# Tuning a minibinder against a bacterial DUF1018 protein

The target is a bacterial DUF1018 domain-containing protein.

Target sequence: MLDHKKLAVIHIVKKELKISEQEYRDTLEKISGVRSAKDLDNSDFQRLMRYFAKSGHYRASREGITFRQRMYIKHLLQDLAWDATHYTNFLKKYYKISETEALSKKEAGKVIESLKHILAGRK

Starting binder sequence: QEEDEEEFSSPEELEIVAEVLIEFIEELAEEEGFDPEDVREFIREIKSGPLSPSQVIRKFMDFLRSQ

All structures and binding effects here are model predictions, so experiments could tell a different story.

## 1. Phe8 to Tyr, Glu13 to Gln

Changing the binder's Phe8 to Tyr and Glu13 to Gln is predicted to boost binding. In the N-terminal loop, Phe8 lies against target Ala8, His11 and Ile12, while Tyr8 keeps only Ala8. In helix 1, Gln13 settles on target Ile12, where glutamate has no lasting partner. A neutral amide may suit that hydrophobic spot better than a charge, though either replacement could be responsible. This candidate becomes the incumbent, the design that further changes build on.

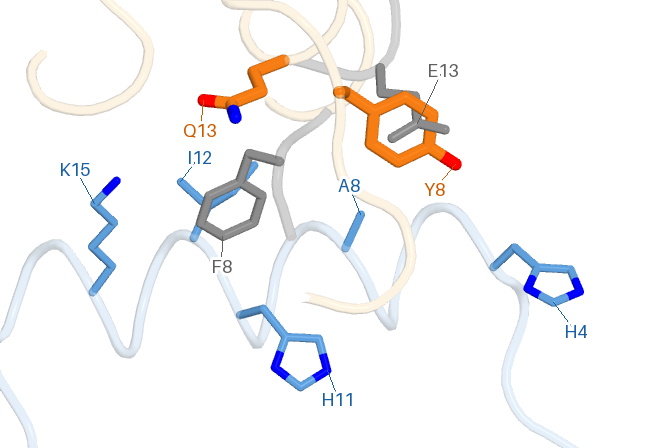
Phe8 to Tyr and Glu13 to Gln, with old side chains in gray, new ones in orange, and target residues including Ala8, His11 and Ile12 in blue. Only one of the repeated predictions is pictured each time, with dashes for its possible hydrogen bonds; some don't hold up in repeat predictions, and the text doesn't count them.

## 2. Glu6 to Gln, Lys59 to Asn, Arg65 to Ile

With Glu6 to Gln, Lys59 to Asn and Arg65 to Ile, the candidate underperforms in silico. Loop residue 6 lets go of target His4. In helix 3, Asn59 hydrogen bonds to target Arg70 but gives up lysine's salt bridge to Glu101. Ile65 meets target His57, abandoning arginine's contact with Tyr58 and hydrogen bond to the Ala53 backbone. The lost polar links may outweigh the gains, and the incumbent stays.

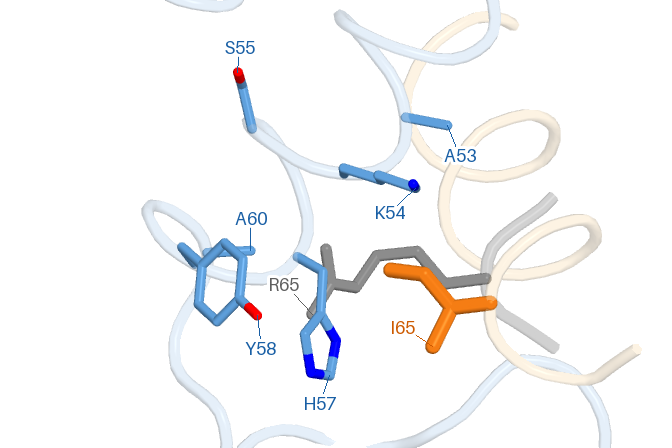
Arg65 to Ile beside target Ala53, His57 and Tyr58.

## 3. Val20 to Ile, Phe60 to Ile, Ser66 to Asn

Together, Val20 to Ile, Phe60 to Ile and Ser66 to Asn are predicted to diminish binding sharply. In the incumbent, Val20 of helix 1 nestles among target Lys5, Lys6, Val9 and Phe45. On helix 3, Phe60 meets target Met49, and Ser66 meets target Phe67 and Arg68. The candidate cannot be placed reliably on the target, so crowding at position 20 or lost bulk at 60 remain guesses.

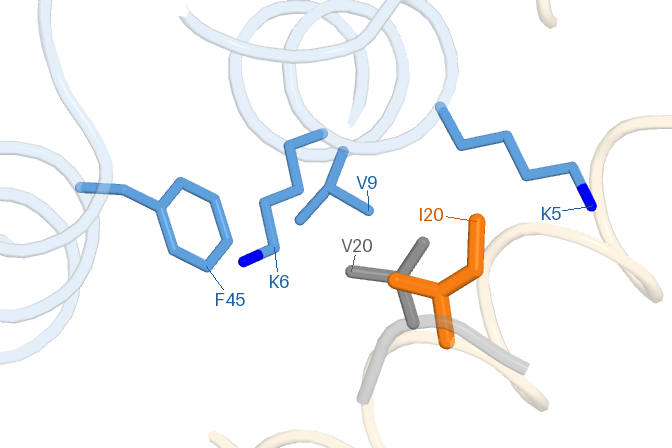
Val20 to Ile among target Lys5, Lys6, Val9 and Phe45.

## 4. Val17 to Trp, Asp38 to Val

The candidate carrying Val17 to Trp and Asp38 to Val underperforms badly in silico. Its bound arrangement is too uncertain to read, leaving only the old contacts as clues. Tryptophan may be too large where Val17 of helix 1 meets target Ile12. In helix 2, Asp38 rests on target Phe67 and forms a salt bridge with Arg68, which valine cannot do.

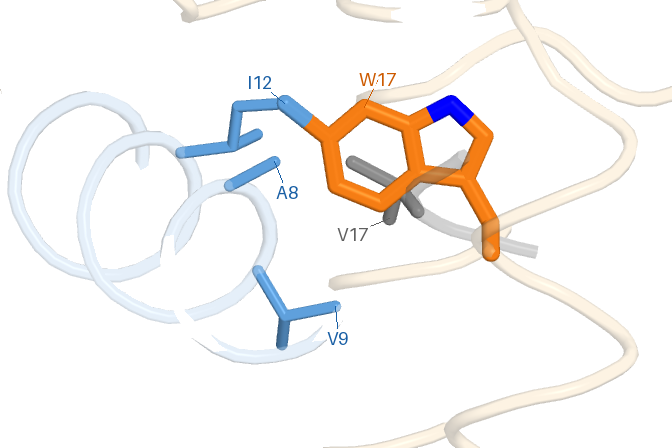
Val17 to Trp near target Ala8, Val9 and Ile12.

## 5. Glu5 to Ala, Glu6 to Ser

Glu5 to Ala and Glu6 to Ser leave predicted binding essentially unchanged. These loop glutamates touch target Lys38 and His4, respectively. Afterwards, Ala5 finds target Ile12, Ser6 has no stable partner, and binder Tyr8 hydrogen bonds to target His4. The loop seems able to trade contacts at little cost. Neither replacement is kept.

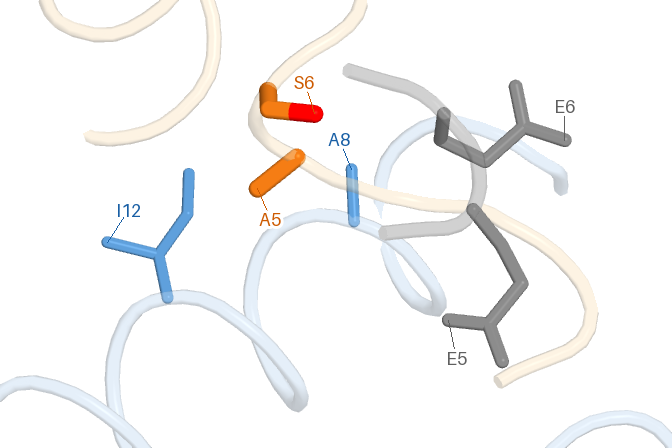
Glu5 to Ala and Glu6 to Ser near target Ala8 and Ile12, with the old binder overlaid on the new pose.

## 6. Glu5 to Ala, Lys59 to Ala

Pairing Glu5 to Ala with Lys59 to Ala is predicted to diminish binding. Residue 5 moves from target Lys38 to His11. Ala59 only grazes target Arg70 and cannot bridge to Glu101, while binder Glu37 loses target Met71 and His75. Since Ala5 is tolerated in the previous candidate, suspicion falls on position 59, whose salt bridge may be worth the repulsion between lysine and target Arg70.

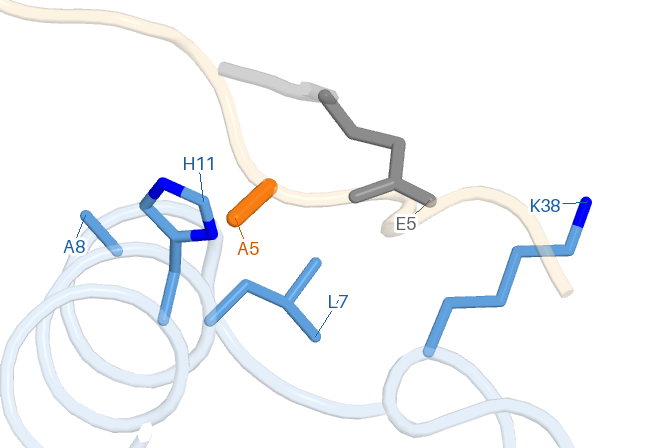
Glu5 to Ala with target Leu7, Ala8, His11 and Lys38.

## 7. Glu37 to Arg, Gln67 to Phe

A candidate with Glu37 to Arg and Gln67 to Phe underperforms the incumbent in silico. Glu37 in helix 2 lies against target Met71 and hydrogen bonds to His75, whereas arginine merely brushes His75. The binder's last residue stays marginal as either glutamine or phenylalanine. That makes the charge reversal, with its lost hydrogen bond, the likelier cause.

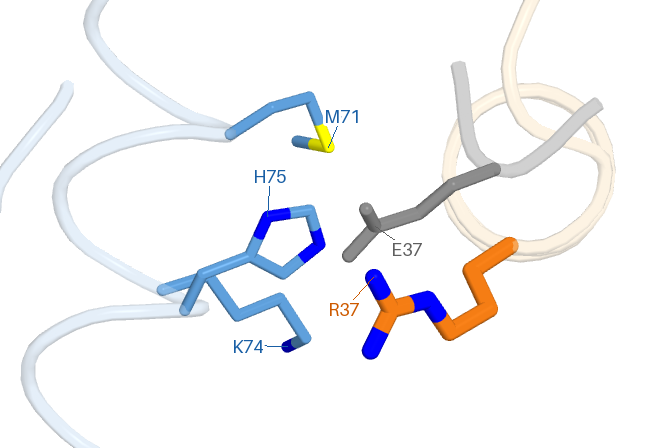
Glu37 to Arg beside target Met71, Lys74 and His75.

## 8. Arg58 to Met, Phe63 to Tyr

Arg58 to Met and Phe63 to Tyr, both in helix 3, are predicted to diminish binding. Met58 exchanges a salt bridge with target Glu16 for contact with target Tyr58. Tyr63 loses phenylalanine's hold on target Phe67, and binder Ser66 leaves that ring too. Either the missing charge pair or the looser aromatic packing could account for the result.

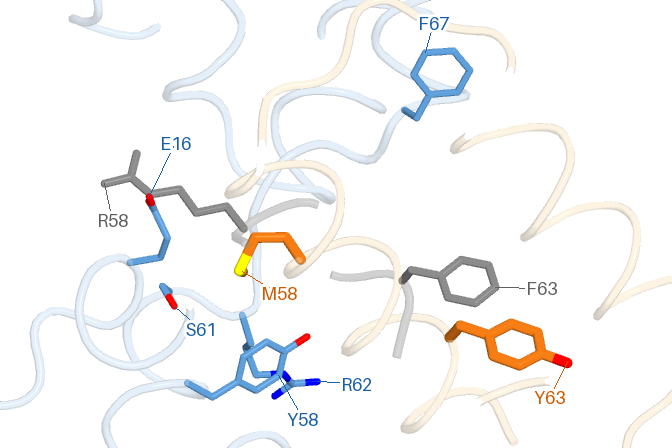
Arg58 to Met and Phe63 to Tyr with target Glu16, Tyr58 and Phe67.

## 9. Glu32 to Leu, Glu37 to Asp, Asp38 to Glu

The combination of Glu32 to Leu, Glu37 to Asp and Asp38 to Glu underperforms in silico. Leu32 in helix 1 forfeits the salt bridge to target Arg50, and the shorter Asp37 no longer reaches target His75. Glu38 preserves the contacts with target Phe67 and Arg68, so the other replacements look more costly. At position 37, reach may matter as well as charge.

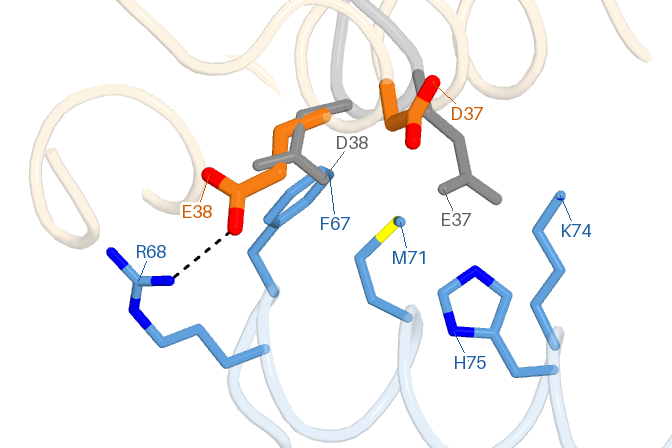
Asp38 to Glu and Glu37 to Asp near target Phe67, Arg68, Met71 and His75.

## 10. Glu3 to Asp, Asp4 to Tyr, Glu31 to Arg

With Glu3 to Asp, Asp4 to Tyr and Glu31 to Arg, the candidate outperforms the incumbent in silico and takes its place. Loop residues 3 and 4 have no persistent contacts in the outgoing design. Now Asp3 forms a salt bridge with target Arg25 and hydrogen bonds to His11, Ser36 and the Ala37 backbone. Tyr4 spreads its ring across target His4, Leu7, Ala8 and His11.

In helix 1, Arg31 retains the hydrogen bond to target Gln46 but brings a positive charge near Arg50. The anchored loop is therefore the more plausible source of the gain, although no replacement is tested alone.

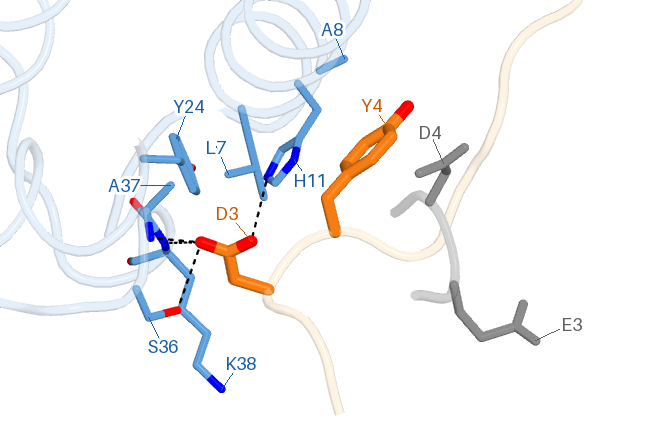
Glu3 to Asp and Asp4 to Tyr near target Leu7, Ala8, His11, Ser36 and Ala37, with the old binder overlaid on the new pose.

## 11. Phe24 to Val, Lys59 to Ala, Gln67 to Asn

Introducing Phe24 to Val, Lys59 to Ala and Gln67 to Asn is predicted to diminish binding. Val24 in helix 1 still meets target Phe45, Gln46 and Met49, though with less surface to offer, and Asn67 remains peripheral. Ala59 again removes the salt bridge to target Glu101, a loss shared with earlier setbacks.

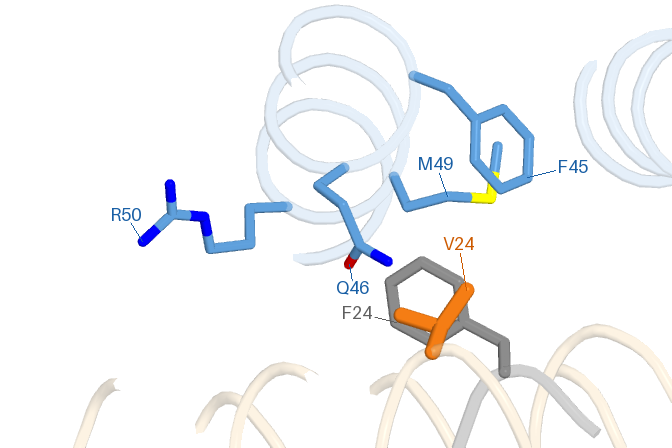
Phe24 to Val beside target Phe45, Gln46 and Met49.

## 12. Val17 to Tyr, Arg31 to Tyr

Val17 to Tyr plus Arg31 to Tyr underperforms by a wide margin in silico. Tyr17 reaches target Ala8 and Val9 as well as Ile12, but binder Tyr4 loses target Leu7 and Ala8, and binder Gln13 loses target Ile12. Tyr31 also drops the hydrogen bond to target Gln46. A large ring at 17 may win its contacts by displacing its neighbors.

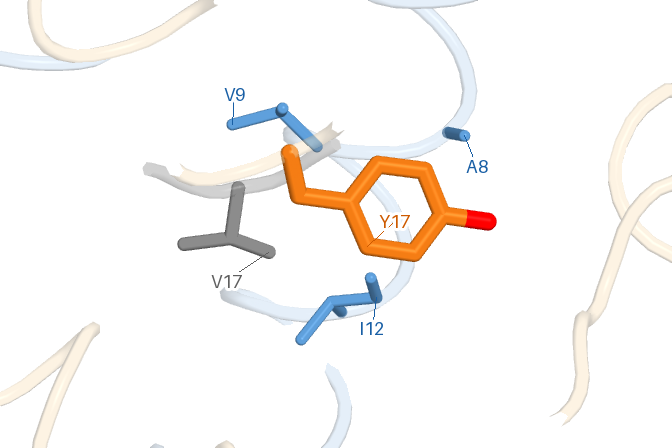
Val17 to Tyr near target Ala8, Val9 and Ile12.

## 13. Glu45 to Leu, Phe60 to Val, Ser66 to Gln

The replacements Glu45 to Leu, Phe60 to Val and Ser66 to Gln are predicted to diminish binding. Leu45 in helix 2 still touches target Arg70 but cannot pair with its charge. Val60 falls short of target Met49, while Gln66 stays by target Phe67 and Arg68. Binder Asp38 and Asp62 also lose their salt bridges to target Arg68 and Arg70, suggesting a wider loosening along this basic patch.

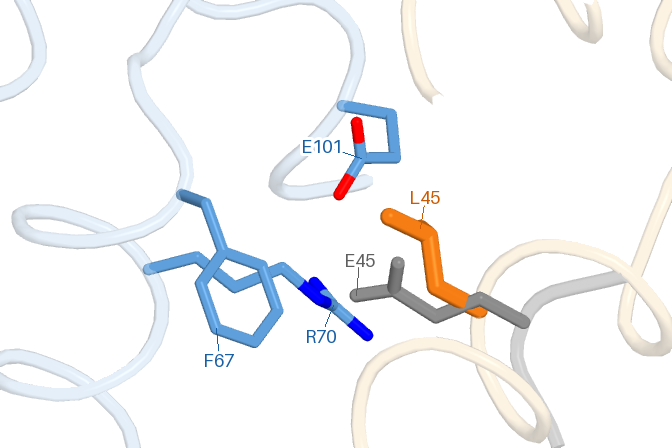
Glu45 to Leu with target Phe67, Arg70 and Glu101.

## 14. Val17 to Leu, Leu28 to Val

Val17 to Leu and Leu28 to Val are predicted to boost binding, making this the new incumbent. Leu17 keeps target Ile12 and adds Val9. Farther along helix 1, Val28 only skims target Gln46 and Arg50, where leucine leans on Arg50, and binder Glu27 gains a hydrogen bond to target Asn42. Leucine may fill space at 17 without an aromatic ring's bulk, though the smaller residue at 28 could also contribute.

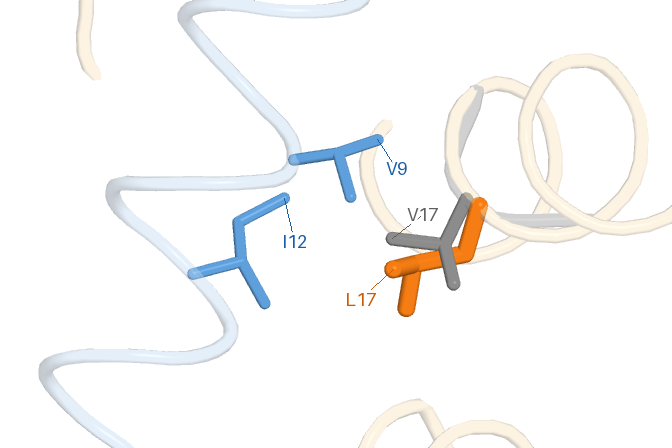
Val17 to Leu beside target Val9 and Ile12.

## 15. Phe24 to Tyr, Met61 to Glu

With Phe24 to Tyr and Met61 to Glu, the candidate roughly matches the incumbent in silico and is not kept. Tyr24 loses target Phe45 but hydrogen bonds to the Gln46 backbone. In helix 3, Glu61 keeps target Ala53 and exchanges Phe52 and Tyr58 for Gly56. Giving up those aromatic partners looks costly, and the contacts do not clearly explain the tie.

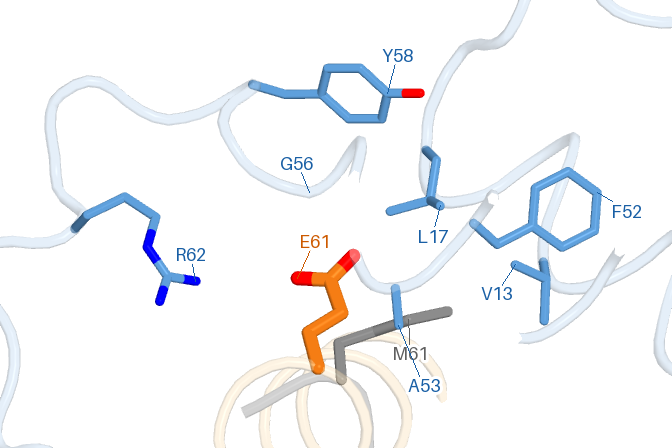
Met61 to Glu among target Phe52, Ala53, Gly56 and Tyr58.

## 16. Lys59 to Ala, Ser66 to Gln

Lys59 to Ala combined with Ser66 to Gln underperforms in silico. The salt bridge to target Glu101 disappears again, and Gln66 makes only glancing contact with target Thr66, Phe67 and Arg68, where serine sits against Phe67. Binder Glu32 also loses its bridge to target Arg50. Either replacement may be at fault, and the incumbent stays.

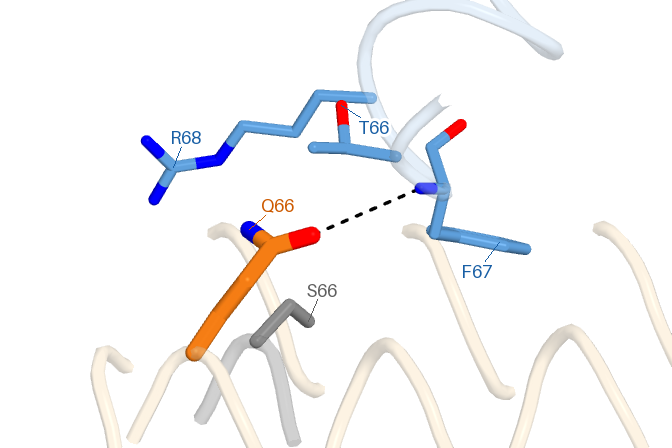
Ser66 to Gln near target Thr66, Phe67 and Arg68.

## What the target wants

The best design overall is candidate 14: QEDYEEEYSSPEQLEILAEVLIEFIEEVAEREGFDPEDVREFIREIKSGPLSPSQVIRKFMDFLRSQ

It far outperforms the starting binder in silico, with a confidently predicted interface. It carries Glu3 to Asp, Asp4 to Tyr, Phe8 to Tyr, Glu13 to Gln, Val17 to Leu, Leu28 to Val and Glu31 to Arg.

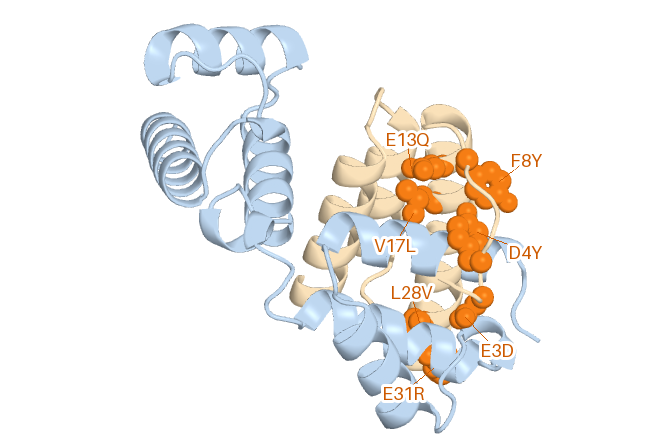
The whole final complex, with the target in pale blue, the binder in pale orange and side chains that differ from the start as orange spheres.

Because the replacements come in groups, preferences at single positions are inferences. In the binder's N-terminal loop, the predictions favor a short acid at 3 for target Arg25 and Ser36, and an aromatic ring at 4 over target Ala8 and His11. Positions 5 and 6 look more forgiving.

Along helix 1, they favor neutral Gln13 and a medium-sized aliphatic residue at 17 for the target's Val9 and Ile12 patch. Binder Val20 and Phe24 extend the nonpolar face to target Phe45 and Met49, and binder Glu32 pairs with target Arg50.

In helices 2 and 3, they favor keeping acids at 38, 41, 45 and 62 opposite target Arg68, Lys74 and Arg70, along with Glu37 for target His75. The binder's Phe60 and Phe63 cover target Met49 and Phe67. Lysine at 59, paired with target Glu101, has the most repeated support, since every candidate lacking it underperforms in silico.

The predictions argue against large rings at binder position 17, smaller side chains at 60, larger ones at 66, and trading the salt bridges of the helices for nonpolar contact.